Target, a 4Fe-4S ferredoxin-type domain-containing protein: MKIKEKFAYWKGVPREEIEWHPTIDETKCVGCGMCATSCGREVFGYNFENNKSYVANPYHCMVGCTSCESWCIYHAISFPDKEKVRDFIKRKNILEKAKKELKEKFKQK

Starting antibody Fv: VH: EVQLVESGGGLVQPGGSLRLSCAASGFTSSKTFMHWVRQAPGKGLEWVARILPNKEIERYADSVKGRFTISADTSKNTAYLQMNSLRAEDTAVYYCARNDSDYPGSGDYLAYWGQGTLVTVSS VL: DIQMTQSPSSLSASVGDRVTITCRASQDSKDSGYNDLAWYQQKPGKAPKLLIYWIDKLQSGVPSRFSGSGSGTDFTLTISSLQPEDFATYYCQQKQGYLFTFGQGTKVEIK

Co-folded model of the target and the binder:
Amino acid sequence: MKIKEKFAYWKGVPREEIEWHPTIDETKCVGCGMCATSCGREVFGYNFENNKSYVANPYHCMVGCTSCESWCIYHAISFPDKEKVRDFIKRKNILEKAKKELKEKFKQK
Amino acid sequence: EVQLVESGGGLVQPGGSLRLSCAASGFTSSKTFMHWVRQAPGKGLEWVARILPNKEIERYADSVKGRFTISADTSKNTAYLQMNSLRAEDTAVYYCARNDSDYPGSGDYLAYWGQGTLVTVSS
Amino acid sequence: DIQMTQSPSSLSASVGDRVTITCRASQDSKDSGYNDLAWYQQKPGKAPKLLIYWIDKLQSGVPSRFSGSGSGTDFTLTISSLQPEDFATYYCQQKQGYLFTFGQGTKVEIK
Repeated sequence: MKIKEKFAYWKGVPREEIEWHPTIDETKCVGCGMCATSCGREVFGYNFENNKSYVANPYHCMVGCTSCESWCIYHAISFPDKEKVRDFIKRKNILEKAKKELKEKFKQK
Repeated sequence: EVQLVESGGGLVQPGGSLRLSCAASGFTSSKTFMHWVRQAPGKGLEWVARILPNKEIERYADSVKGRFTISADTSKNTAYLQMNSLRAEDTAVYYCARNDSDYPGSGDYLAYWGQGTLVTVSS
Repeated sequence: DIQMTQSPSSLSASVGDRVTITCRASQDSKDSGYNDLAWYQQKPGKAPKLLIYWIDKLQSGVPSRFSGSGSGTDFTLTISSLQPEDFATYYCQQKQGYLFTFGQGTKVEIK
């Protein structure tokens, strides 16, 4: 699969190095299409043969985003433990990257 | 217990093609990258490409983009390097390498290496 | 792109010596800012072996006489008391985005 360039990195880290994306339980999915029509990052596709949503582009998902879990009233969508994201932030020293970006973003104002 | 075995090296003329294989066994994680790293005779190490096999996401060094294609067959625990339009400077021992962890940051280094397979590009 | 330069290119030392090898990145990458430097040992005719990852973390099974340090663009591998099996070529490696970049190597020879 291919990651659109605008989604390919998060805080300088290649997106495929961060295992954060939704998982769909097909036994609970009723095919309402809410996730596929509402996600603005093209994470979901829809299979009209079985009327189920599927995760087409897992690495388009924003790191830490869980909006689609909230939209799914059938509880078919799940995410990894958020502590994995926090562990990643600590290991890769993302806070230092954020501090540098903060200075650049606001130092001219 | 973990093992990586490269095969498919040999002698090839400039402009030719060759396909390398890297068979993996004994690994516990299926979510780690498979890499190719090469070393020209008497020279240092040069990273070539990587793939995340279960998602088939590929990355390449600039020196090989458009000529080499990395792929994987997860049912065989095997990665491949298809090398086309070969040049004399592609002459090297080709190693495959990977980790056995999906812990954050384990993609930053190469813990396990195969023994390498020699590719010679010569008239 | 980051270029990694090791110093020295070669050195001669005796068993028991303290050996220091340096690795310098051509610039501090705006895309990195991470502790992702690794050190490898390679003996003639064999594949590289990981020694150190994330600047200063010792890989399982590697003797404690090996240590790593550094920050920014400057990194060091130290062998506190050189042993006969340590005569080899050593490579540093950093990652910018997905690109792995190796130093040119440092050959450690017996005096």

The site combines an acidic patch (E16, E17), aromatic side chains (Y59, F88) and a basic helical stretch (R91, K92). Antibody residues are marked HC (heavy chain) or LC (light chain) and numbered sequentially along each chain; unmarked residues are the target's. All structures and outcomes are computed predictions and may not reflect real binding. Each design modifies, and is compared with, the best so far: the incumbent.

## Design 1

The substitution is P to W at position 104 of HC, where proline rests against F88. Is the binder predicted to become less sticky?

Result: No, stickier, and this design becomes the incumbent. Tryptophan reaches I18, E19, W20, K84, V85 and F88. Its broad ring probably fills a largely hydrophobic surface that proline leaves uncovered.

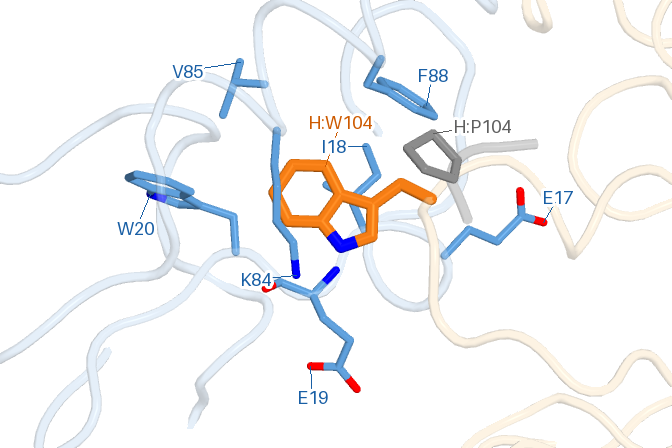
HC P to W at position 104 near I18, W20, V85 and F88, with the old side chain gray, the new one orange and target residues blue. Here and below, any dashes link polar atoms that lie close in one sampled model; the text goes by what most predictions agree on, which may be fewer bonds.

## Design 2

LC takes S to W at position 32, Y to V at 34, D to N at 36 and Y to Q at 98. The old residues only graze the target, respectively at G12; K92, N93 and K97; K92; and Y9 and P14. Does this strengthen or weaken the modelled complex?

Result: It weakens it. LC V34 settles against N93, but LC W32 finds no lasting partner. These small contact changes do not explain the decline.

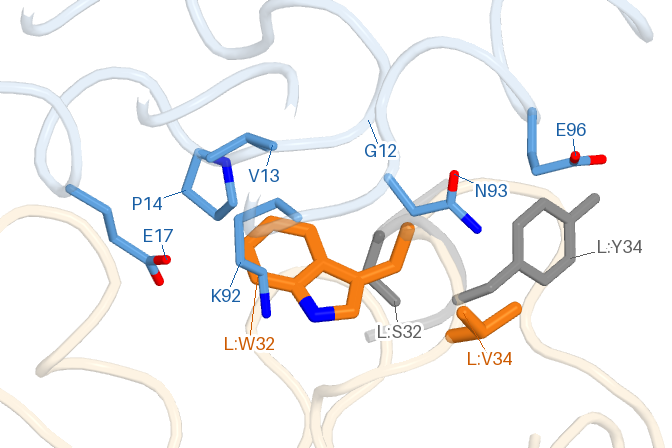
LC Y to V at position 34 and S to W at 32, near G12, K92 and N93.

## Design 3

HC takes R to N at position 50, R to Q at 59 and G to R at 105. HC R50 forms salt bridges with E16 and E17, HC R59 pairs with E16, and the glycine brushes E17 and F88. Should we expect a boost in binding?

Result: No, expect a steep decline. No reliable bound arrangement emerges. Removing two positive charges from the acidic patch is a plausible cause, though the new arginine may contribute.

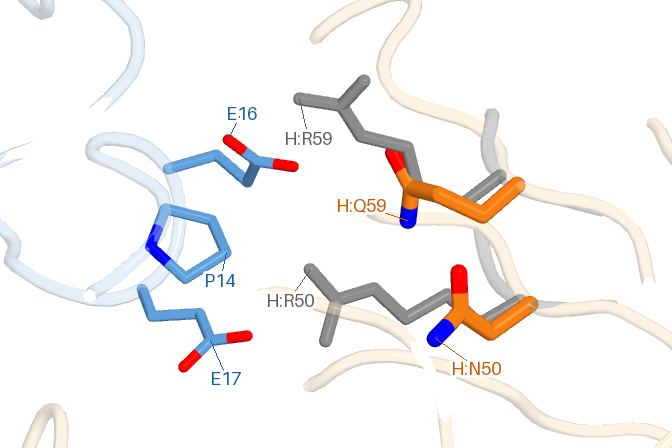
HC R to N at position 50 and R to Q at 59, overlaid on the incumbent's pose near E16 and E17.

## Design 4

HC takes W to L at position 104, in the patch around W20. LC takes Y to M at 34, which skims K92, N93 and K97; N to D at 35, which hydrogen-bonds to R91's backbone; and K to R at 95, which pairs with E17. What is the expected affinity change?

Result: A large decrease. LC R95 keeps the salt bridge and LC M34 meets V13 and K92, but HC L104 misses W20, and LC D35 bonds to N93 instead of R91. Either loss could matter.

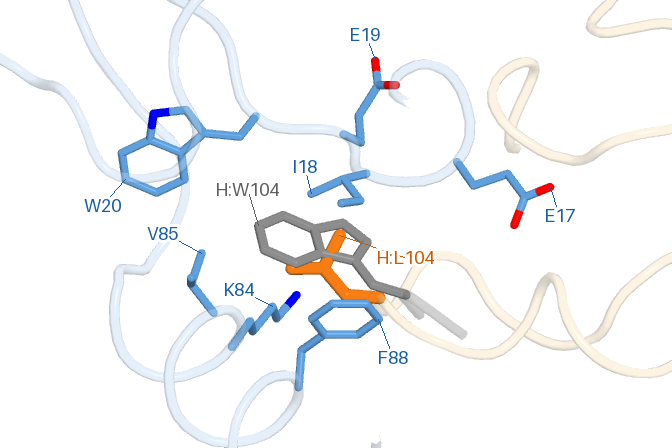
HC W to L at position 104, near I18, W20, V85 and F88.

## Design 5

HC takes K to R at position 55, which lies against M1 and Y59. LC takes D to Y at 31, which grazes G12 and K97, and G to Y at 33, which has no regular partner. Does predicted stickiness drop?

Result: No, it rises, making this the incumbent. HC R55 adds a salt bridge to E19 and hydrogen bonds to H21 and Y59, while LC Y31 meets Y9 and LC Y33 brushes K97. Arginine's several hydrogen-bond donors may help, though the tyrosines could share the credit.

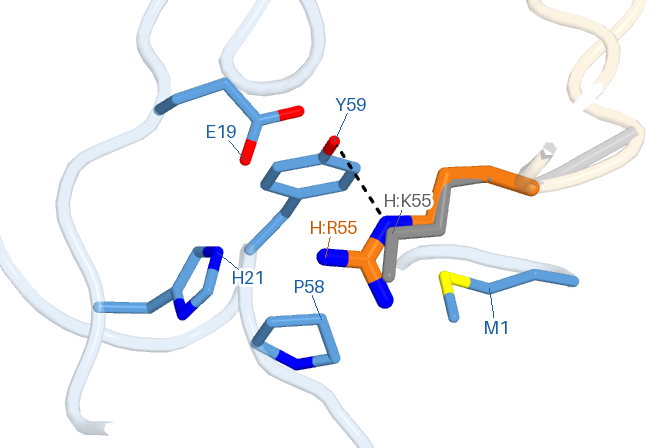
HC K to R at position 55, near M1, E19, H21 and Y59.

## Design 6

HC takes R to S at position 55, R to Q at 59 and D to R at 108, where the old residues form salt bridges with E19, E16 and K92, respectively. LC takes Y to W at 33, beside K97. Is the modelled complex stronger or weaker?

Result: Much weaker, with no trustworthy placement of the antibody. Three charge pairs are removed, and HC R108 would face the positive K92, which together probably explains it.

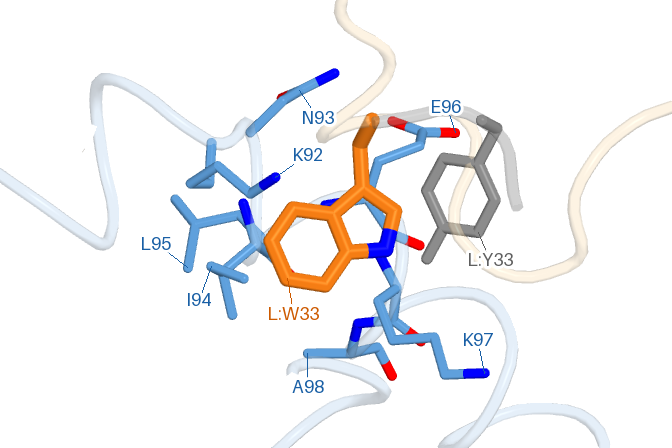
LC Y to W at position 33, overlaid on the incumbent's pose near N93, E96 and K97.

## Design 7

HC takes S to R at position 30, L to K at 52, E to G at 56 and G to A at 107. The leucine rests on Y59, the glutamate grazes M1, and the others make no lasting contact. Is a boost in binding expected?

Result: Yes, a boost is likely, and this becomes the incumbent. HC K52 retains Y59, hydrogen-bonds to E16's backbone and pairs with E19, which HC R55 releases. HC A107 touches E17, while HC R30 stays free. Added positive charge plausibly suits this acidic region, but no substitution is tested alone.

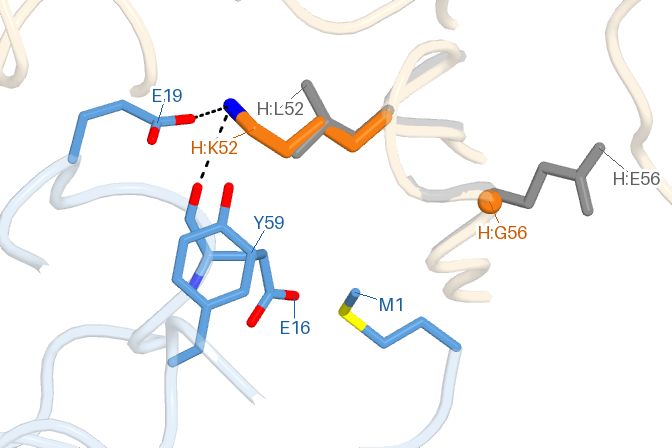
HC L to K at position 52 and E to G at 56, near M1, E16, E19 and Y59.

## Design 8

The substitution is G to L at position 105 of HC, which just reaches F88. How is affinity expected to change?

Result: Hardly at all, so the incumbent stays. Leucine lies against F88 and R91, but LC Y33 and LC Y34 lose hydrogen bonds to N93 and K11. Gains and losses may cancel.

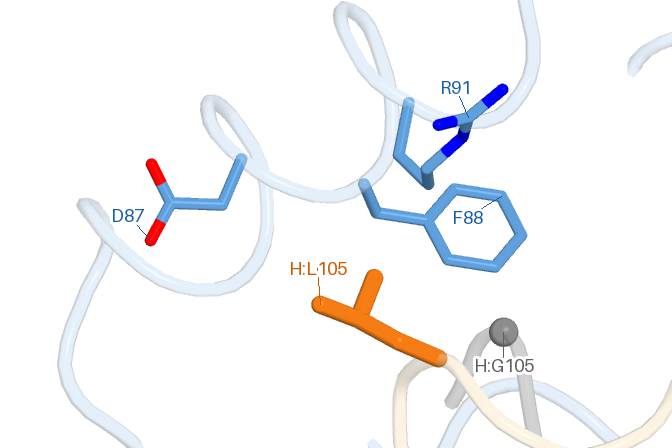
HC G to L at position 105, near D87, F88 and R91.

## Design 9

HC takes R to G at position 50, which pairs with E16 and E17; G to V at 56, beside M1; and Y to F at 103, which hydrogen-bonds to D87. LC takes D to S at 36, which pairs with K92. Is the binder predicted to become less sticky?

Result: Yes, far less. HC F103 rests on F88 and R91 but lacks the hydroxyl for D87, and the other three disengage. Losing salt bridges to both charged regions is a likely cause.

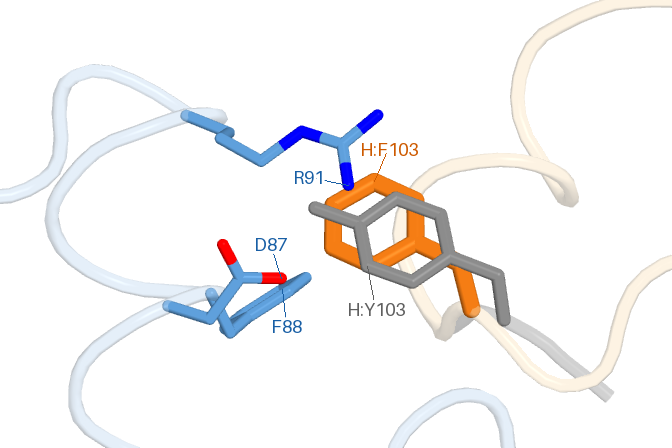
HC Y to F at position 103, near D87, F88 and R91.

## Design 10

The substitution is Y to N at position 33 of LC, which lies against E96 and makes a backbone hydrogen bond to N93. Does this strengthen or weaken the modelled complex?

Result: Neither, and the incumbent stays. Asparagine holds no lasting contact, suggesting that these peripheral interactions contribute little.

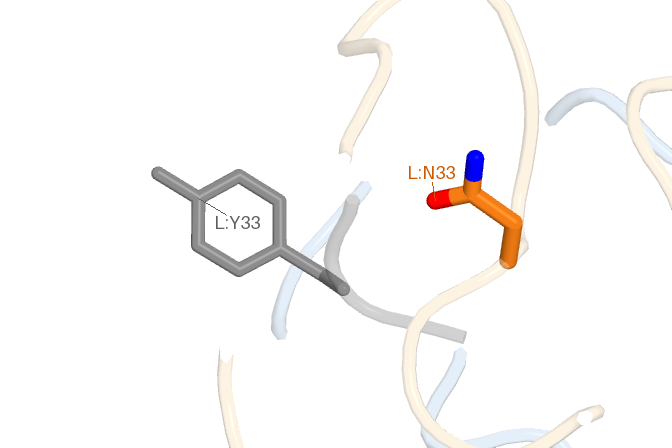
LC Y to N at position 33, with the incumbent overlaid on the new pose and no target residue near enough to draw.

## Design 11

HC takes K to I at position 52, which engages E16, E19 and Y59, and G to L at 105, beside F88. LC takes Y to H at 34, which contacts K11, K92, I94 and K97. Should we expect tighter binding?

Result: No, expect a sharp decline. HC I52 only rests on E16, LC H34 shifts to G12 and V13, and HC L105 meets F88. Since that leucine is neutral alone, the lost lysine or tyrosine interactions are likelier causes.

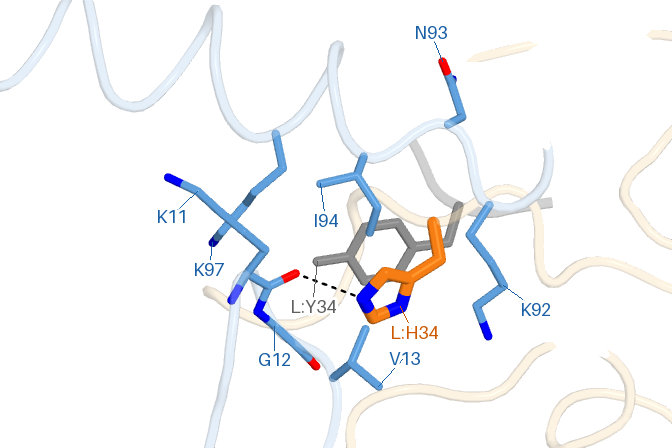
LC Y to H at position 34, near K11, G12, V13 and K92.

## Design 12

HC takes R to G at position 55, which contacts M1, H21 and Y59, and G to D at 105, beside F88. LC takes G to P at 97, which skims Y9, G12, P14 and E17. What is the expected affinity change?

Result: A decrease. HC D105 pairs with R91 and LC P97 rests on Y9 and P14. These gains apparently fail to offset the lost hydrogen bonds from HC R55, and from LC N35 to R91.

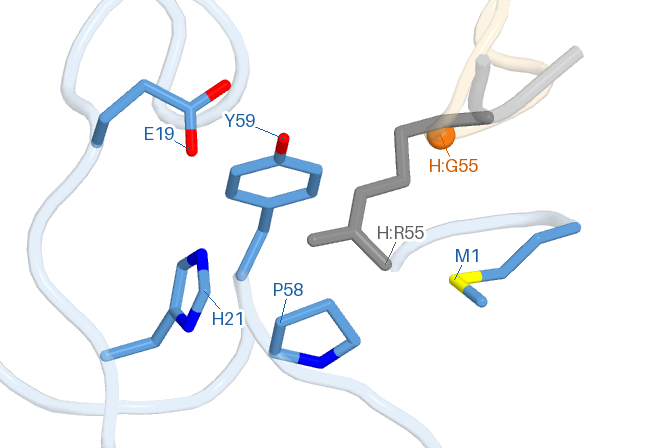
HC R to G at position 55, near M1, H21 and Y59.

## Design 13

The substitution is K to E at position 30 of LC, whose backbone hydrogen-bonds to K97. Does predicted stickiness fall?

Result: No, it is about equal, and the incumbent stays. Glutamate forms a salt bridge with K97, but at the interface's edge, water may compete away the benefit.

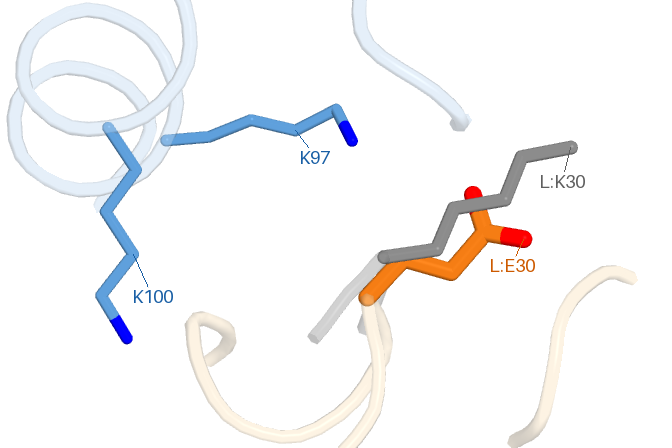
LC K to E at position 30, near K97 and K100.

## Design 14

The substitution is S to T at position 32 of LC, which has no regular partner. Is the modelled complex strengthened or weakened?

Result: Neither, so the incumbent stays. Threonine's backbone hydrogen-bonds to K97 while LC Y34 loses touch with that lysine, possibly an even trade.

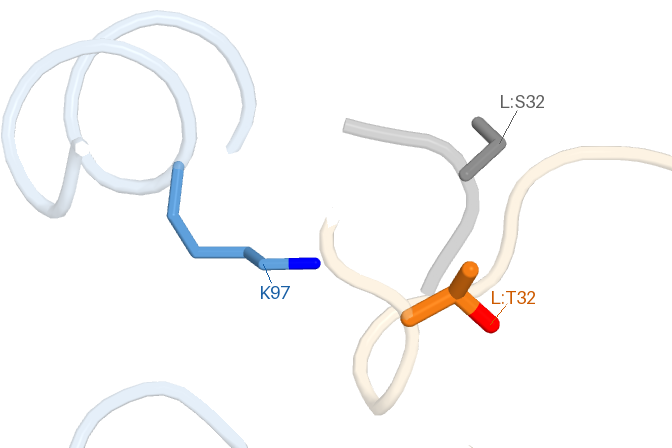
LC S to T at position 32 near K97, with the incumbent overlaid on the new pose.

## Design 15

HC takes K to G at position 52, which engages E16, E19 and Y59; I to G at 57, which lies against M1, I3, E16 and Y59; and Y to R at 103, which contacts D87 and R91. LC takes G to Y at 97, near Y9 and G12. Should we expect a boost in binding?

Result: No, expect a large decline. LC Y97 settles on Y9 and G12, but HC G52 and HC R103 disengage, and HC G57 only grazes E16. The glycines probably leave the surface around E16 and Y59 poorly covered.

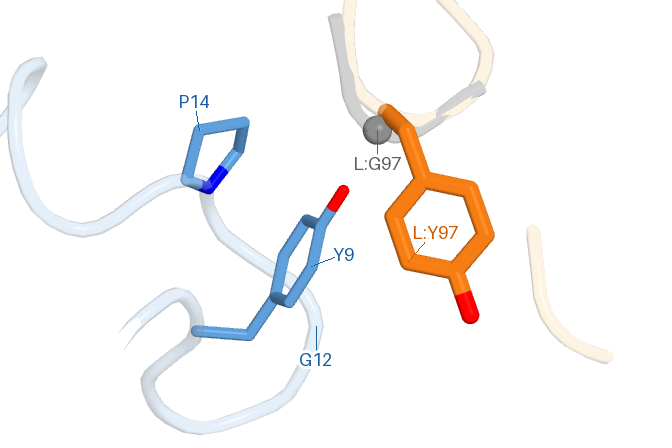
LC G to Y at position 97, near Y9, G12 and P14.

## What the predictions favor

Design 7, which carries forward the substitutions of designs 1 and 5, is the overall best and is predicted to bind far better than the start.

Its sequence: VH: EVQLVESGGGLVQPGGSLRLSCAASGFTSRKTFMHWVRQAPGKGLEWVARIKPNRGIERYADSVKGRFTISADTSKNTAYLQMNSLRAEDTAVYYCARNDSDYWGSADYLAYWGQGTLVTVSS VL: DIQMTQSPSSLSASVGDRVTITCRASQDSKYSYYNDLAWYQQKPGKAPKLLIYWIDKLQSGVPSRFSGSGSGTDFTLTISSLQPEDFATYYCQQKQGYLFTFGQGTKVEIK

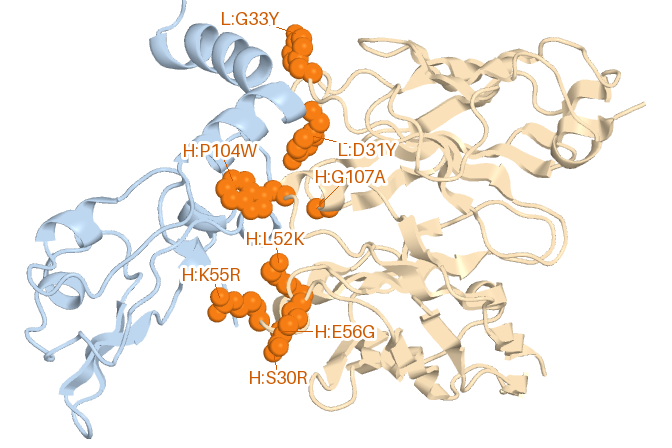
The final complex, with the target pale blue, the antibody pale orange and side chains that differ from the start as orange spheres.

The predictions favor a large aromatic side chain at HC position 104, covering I18, W20, V85 and F88; this is the only gain traced to a single substitution. They also favor positive charges facing E16, E17 and E19, supplied by HC R50, R59 and K52 and by LC K95. Around Y59, HC R55 provides hydrogen bonds and HC I57 hydrophobic packing.

The basic helix appears to want acidic and polar partners: HC D108 and LC D36 for K92, and LC N35 for R91's backbone. Tyrosines at HC 103 and LC 34 combine packing with hydrogen bonds. These preferences are less certain, since they come from modelled contacts and grouped substitutions.

Avoid stripping charge pairs or shrinking the side chains around E16 and Y59. Single substitutions at LC positions 30, 32 and 33 and HC position 105 bring no predicted gain, even when they add a contact.